The target is a protein with a ribosomal protein eL8/eL30/eS12/Gadd45 domain. Its binding site is a helical surface that mixes leucines and tyrosines with polar and charged side chains.

Target sequence: MAPQKKTKKDANSINSKLALVMKSGKVTLGYKSTLKSLRSGKAKLIIIAGNTPPLRKSELEYYSMLSKAPIHHFSGNNIELGTACGKLFRCSTMAILDAGDSDILSDQQA

Starting minibinder, 70 residues long: SPNLPKPERLRRALREMEAFFAEQEPGFRARIDDGLRGFGKSKGERAVLVDKGIAFIYNYLRRYVISQFQ

Co-folded model of the target and the binder:
């Protein structure tokens, strides 16, 4: 089999990285806990679901700028983001605290 | 009216956004100030950062409204 280098971006590549974070790293789910992680400097990456209202996005962008934590705008809605985290509930906002074995933070910085 | 020309629909949308923002601004100020206390900002720092945060949110919303007509 010719090596399929990851030259074609899998539509689920962020979902695969999130699954590994959930297995080997640390996250916090929810708006309030995400804000707490930004305030304490623990947040390494913020993920915002695509259907988040513009007002909420603007507030998160402001706090992310103050905390110097980057934001990833997830292409799916809050149901899809919750599913990507292995949950049976919706998630509109979350923070990566420790990527564990995932390279999710390297992709955001590269 | 849905029959208005695009530039007039944009002006109307911006006017509605500004009315919404003006009504909600005291609440936004209070929420930003509370958030900044959580970041450990002093009273003097918060006075400046609340004004900057309000301006940031306003400009974000304005760009969002404009983008709906691009």
């Amino acid at each position: 089999m010719a090596p399929q280098k990851k030259t074609k971006k899998d539509a689920n590549s962020i979902n695969s990285k999130l699954a590994l974070v959930m297995k080997s790293g640390k996250v916090t789910l929810g708006y309030k806990s995400t804000l707490k992680s930004l305030r304490s400097g623990k947040a390494k990456l913020i993920i915002i679901a695509g259907n988040t209202p513009p007002l909420r996005k603007s507030e998160l962008e402001y706090y992310s700028m103050l905390s110097k934590a980057p934001i990833h705008h997830f292409s799916g809605n809050n149901i899809e983001l919750g599913t990507a985290c292995g949950k049976l509930f919706r998630c509109s906002t979350m923070a990566i605290l420790d990527a564990g074995d995932s390279d999710i933070l390297s992709d955001q910085q590269a | 009216s849905p029959n208005l020309p695009k530039p007039e629909r944009l002006r109307r949308a911006l006017r509605e956004m500004e009315a919404f923002f003006a009504e909600q601004e005291p609440g936004f100020r209070a929420r930003i100030d509370d958030g900044l206390r959580g970041f450990g900002k002093s009273k003097g720092e918060r006075a400046v950062l609340v004004d900057k945060g309000i301006a940031f949110i306003y400009n974000y919303l304005r760009r969002y409204v404009i983008s709906q007509f691009q």

The binder's first helix faces target residues including R39, L55, E59 and Y63, while its second lies along the target from P54 to M65. All structures and binding changes here are computed, and none is measured at the bench. Each mutant is made from the parent, the best design so far, and a mutation is kept only if it improves on that parent.

What does G38E do in the binder's first helix?

Prediction: Predicted affinity decreases sharply. The glycine only grazes target R39, and with glutamate no reliable bound arrangement emerges. A negative charge near arginine looks attractive, but there may be no room for it.

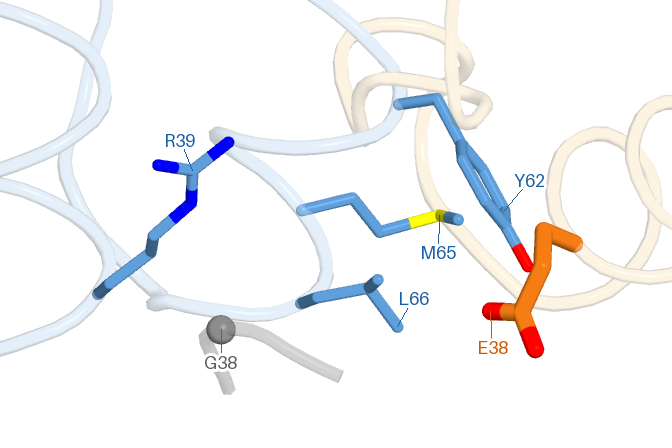
G38E is overlaid on the parent's pose, with the old residue gray, the new one orange, and target R39, Y62, M65 and L66 blue. Each close-up shows one of several predicted models, with close polar atoms joined by dashes; the text follows the consensus of the predictions, so the two can differ.

How does L49K fare in the second helix?

Prediction: The mutant comes out far behind. Leucine's backbone hydrogen-bonds to target Y62, whereas the lysine mutant cannot be placed with confidence. Charge may be unwelcome beside target Y62 and L66.

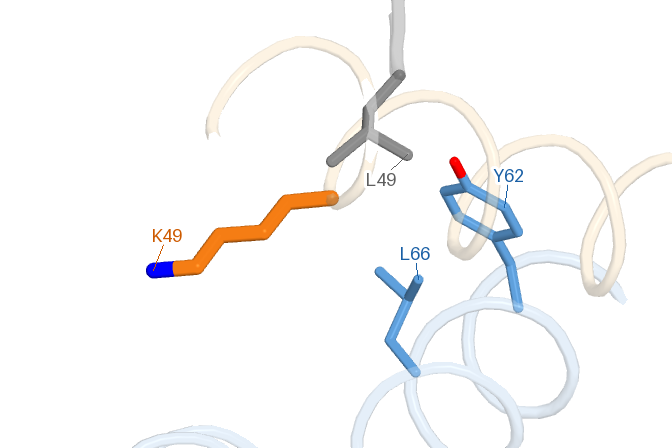
L49K is overlaid on the parent's pose near target Y62 and L66.

What about Y60Q, further along that helix?

Prediction: Predicted affinity holds about level. Tyrosine rests against target P54, K57 and S58. Glutamine keeps the S58 contact and hydrogen-bonds to target E61, perhaps offsetting the lost packing.

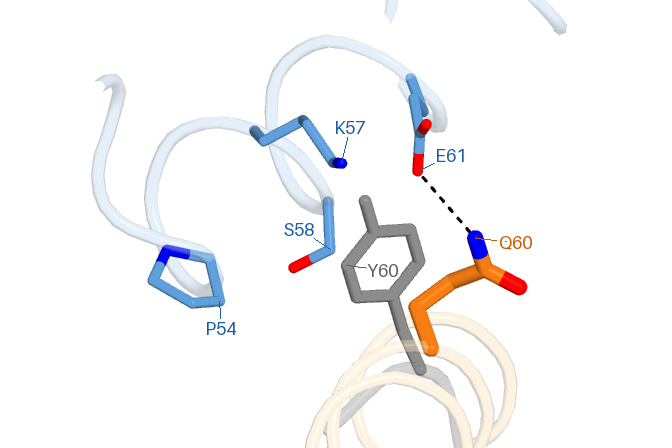
Y60Q is shown with target P54, K57, S58 and E61.

What happens when G38A adds a methyl group to the first helix?

Prediction: The mutant underperforms in silico. Alanine brushes target R39 just as glycine does, so the contacts do not explain the loss. Together with glutamate's larger penalty, it suggests a tight spot.

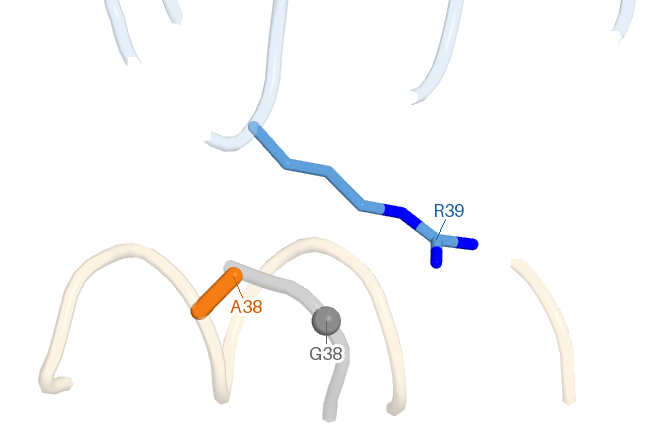
G38A appears beside target R39.

How does the first helix take I32T?

Prediction: There is a large decrease in predicted affinity. Isoleucine only skims target Y62 and Y63, yet threonine leaves no dependable complex. The smaller, polar side chain may weaken hydrophobic packing at the interface or within the binder.

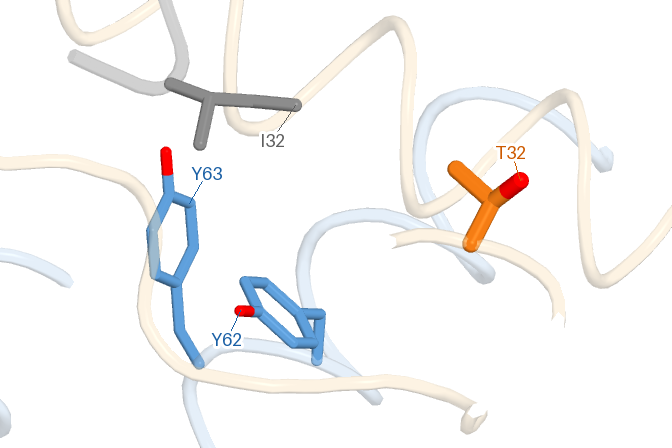
I32T is overlaid on the parent's pose near target Y62 and Y63.

What follows from F28L, one turn earlier?

Prediction: Predicted affinity increases, and this mutant becomes the parent. Phenylalanine lies against target L55, while leucine meets target E59, and binder F20 and Q24 now cover L55. Removing the bulky ring may let the helix settle more comfortably.

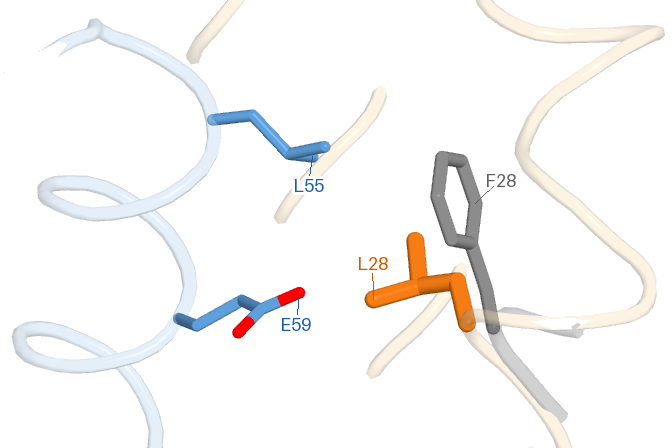
F28L is drawn with target L55 and E59.

With L28 in place, what does F20D do in the same helix?

Prediction: The mutant roughly ties with the parent. Aspartate gives up phenylalanine's contact with target L55 and finds no steady partner, and binder Q24 loses L55 too. These contacts appear dispensable.

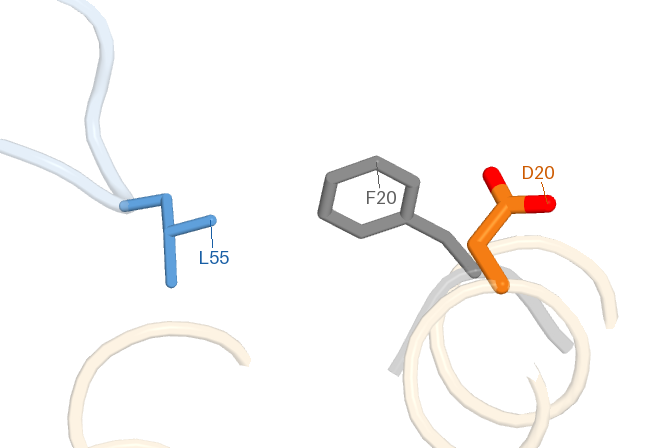
F20D is shown near target L55.

How does I57H play out in the second helix?

Prediction: It underperforms badly in silico. Histidine keeps isoleucine's contacts with target S58 and E59 and adds Y62, but binder L28 loses target E59 and binder L61 loses target L55. The polar ring may disturb how both helices sit.

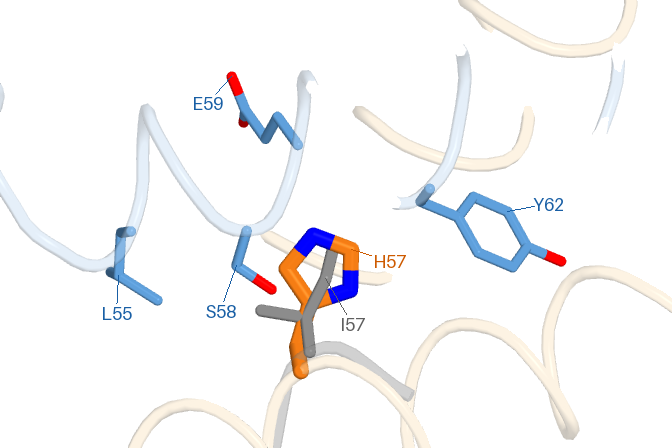
I57H appears among target L55, S58, E59 and Y62.

What comes of shortening a second-helix side chain with L49A?

Prediction: Predicted affinity is essentially unchanged. The backbone hydrogen bond to target Y62 survives, and binder F39 gains contact with target L66. Leucine's bulk seems unnecessary for a bond made by the main chain.

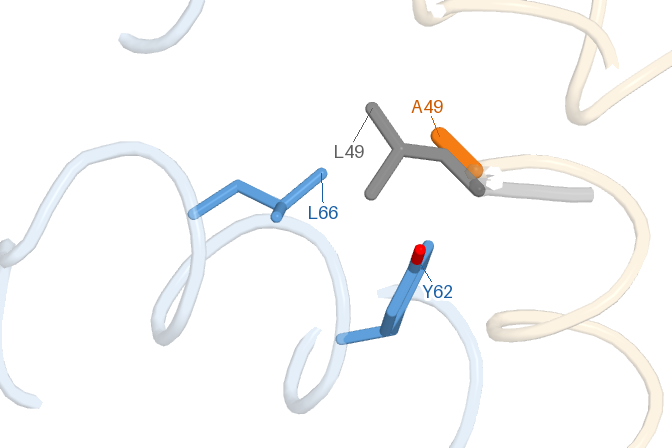
L49A is drawn beside target Y62 and L66.

Where does R31L, in the first helix, leave the design?

Prediction: It finishes far behind the parent. Arginine's salt bridge to target E59 gives way to a backbone hydrogen bond with target Y63, and binder Q24 loses target L55. The charge pair is probably worth much more than its replacement.

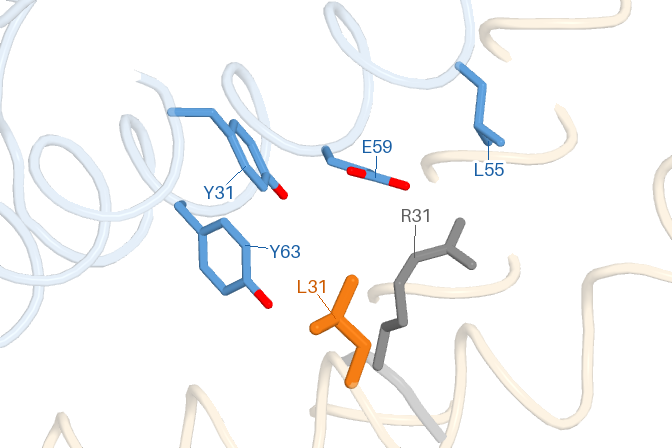
R31L is shown with target Y31, L55, E59 and Y63.

What is the effect of Y64Q, late in the second helix?

Prediction: Mutant and parent perform about equally in silico. Glutamine leans on target P54 as tyrosine does, so this contact apparently needs no aromatic ring.

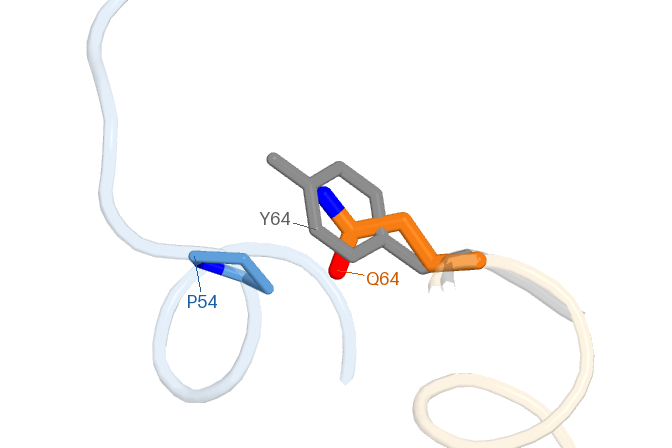
Y64Q appears next to target P54.

How does the second helix respond to G53P?

Prediction: Predicted affinity decreases steeply. Proline touches target Y62, but the backbone hydrogen bonds to that tyrosine from binder positions 49 and 53 vanish, although binder F39 gains target L66. Proline may both crowd the tyrosine and distort the helix.

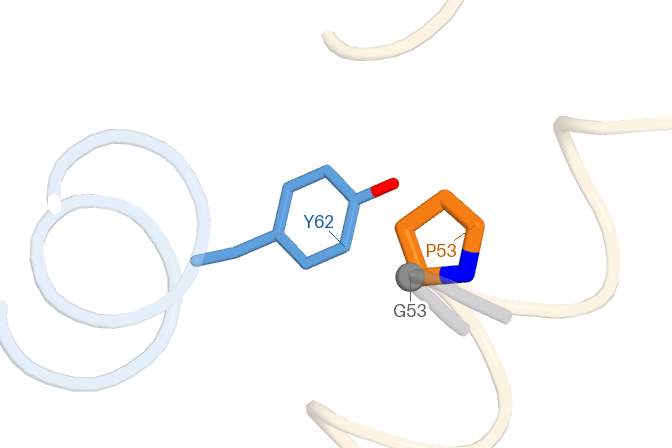
G53P is drawn with target Y62.

And G53W, at the same position?

Prediction: This mutant comes out far behind as well. Where glycine allows a backbone hydrogen bond to target Y62, tryptophan yields no trustworthy binding mode. Its large ring probably cannot fit where the helices approach so closely.

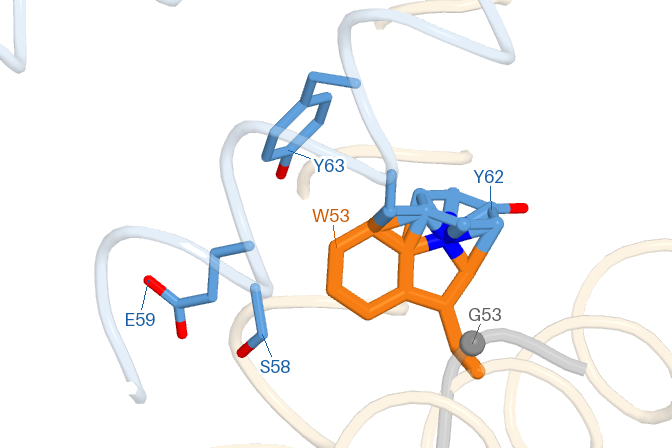
G53W is shown among target S58, E59, Y62 and Y63.

What does L49K do now that the parent carries F28L?

Prediction: It again underperforms heavily in silico. The parent's backbone bond to target Y62 gives way to an uncertain complex. Since alanine is tolerated here, lysine's charge or length is a likelier cause than the loss of leucine.

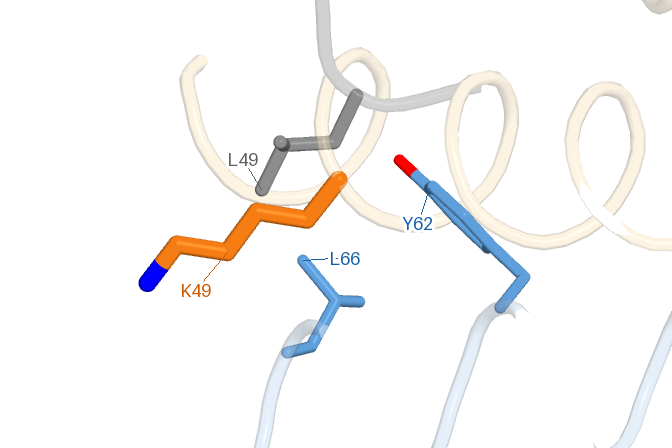
L49K is superimposed on the parent's pose beside target Y62 and L66.

How does F39I fare in the first helix?

Prediction: It draws about level with the parent. Phenylalanine contacts target L38, R39 and S67, while isoleucine nestles against target L35, L38, Y63 and L66. Binder L36 gains target Y63 and binder Q24 loses target L55, in what looks like an even trade.

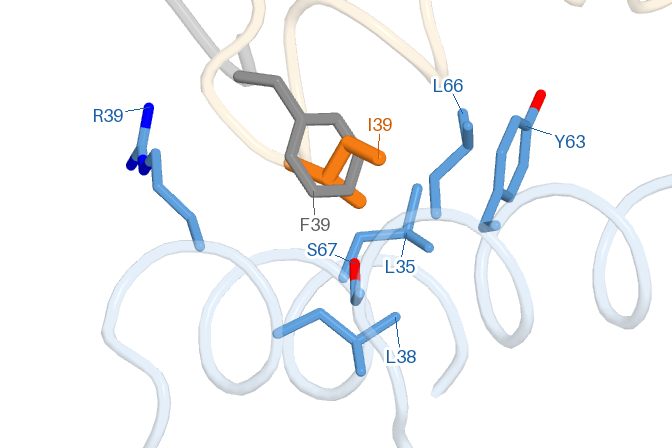
F39I is shown with the parent overlaid on the mutant's pose, near target L35, L38, R39, Y63, L66 and S67.

What happens with G35F, a turn earlier?

Prediction: The mutant comes out ahead and becomes the parent. Glycine scarcely reaches target R39, but phenylalanine fits against target L35, L38, R39, Y63 and L66. Binder I32 now engages target Y63, and binder F39 exchanges target L38 for L66. The ring likely fills a largely hydrophobic hollow that glycine leaves empty.

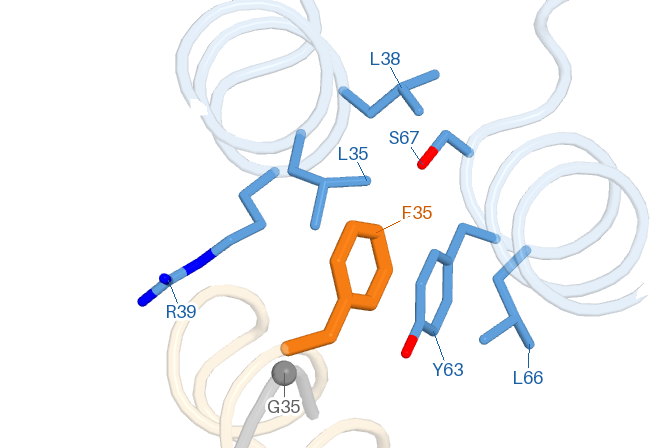
G35F appears among target L35, L38, R39, Y63, L66 and S67.

With L28 and F35 in place, what does G53Y do in the second helix?

Prediction: Predicted affinity decreases greatly. Tyrosine contacts target E59 and Y62 and hydrogen-bonds to E59, but the backbone bond to Y62 from this position is gone. Binder L28 and I32 gain target L55 and Y62 respectively, and binder D34 forms a salt bridge with target R39. These additions apparently cannot replace the close fit that glycine permits.

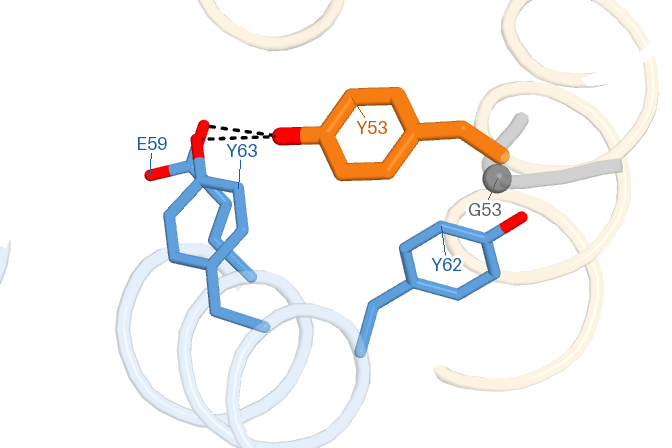
G53Y is drawn with target E59, Y62 and Y63.

What if F39R puts a charge on the first helix?

Prediction: Performance in silico hardly moves. Phenylalanine rests on target R39, L66 and S67. The new arginine still touches target R39 and S67, and it hydrogen-bonds to S67 and the backbone of target L38 and L66. Polar bonds seem able to stand in for the ring.

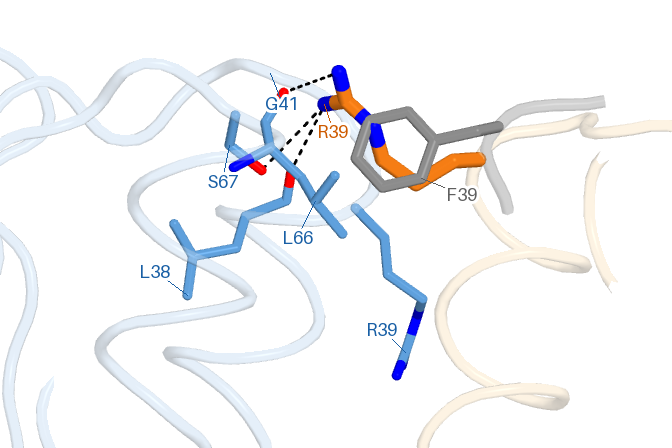
F39R is shown beside target L38, R39, G41, L66 and S67.

The best design overall carries F28L and G35F. It comes out far ahead of the start in the prediction, and its interface is modelled with confidence.

Final sequence: SPNLPKPERLRRALREMEAFFAEQEPGLRARIDDFLRGFGKSKGERAVLVDKGIAFIYNYLRRYVISQFQ

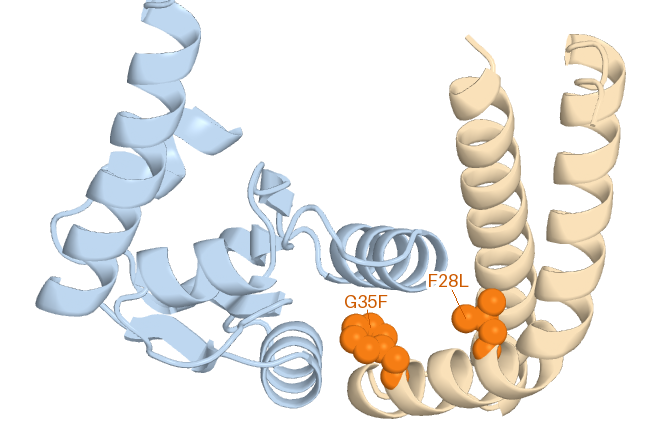
The whole final complex shows the target in pale blue and the binder in pale orange, with the F28L and G35F side chains as orange spheres.

On the binder's first helix, the predictions favor a large hydrophobic side chain, here phenylalanine, at position 35 to cover the target patch of L35, L38, Y63 and L66. They also favor leucine over phenylalanine at 28, hydrophobic isoleucine at 32, and arginine at 31 to pair with target E59. On the second helix, they favor glycine at 53, backbone hydrogen bonds from 49 and 53 to target Y62, and isoleucine at 57 against target S58 and E59. Binder F56 and L61 also line the interface, though no mutation tests them.

Binder positions 20, 39, 60 and 64 are more forgiving, each accepting a polar replacement with little change in predicted affinity, and 49 takes alanine as readily as leucine. The predictions argue against replacing the binder's glycines at 38 and 53, putting lysine at 49, making 32 or 57 polar, or giving up the salt bridge at 31. Added bulk is favored where the target appears to leave space, and glycine where the chains already seem to fit closely.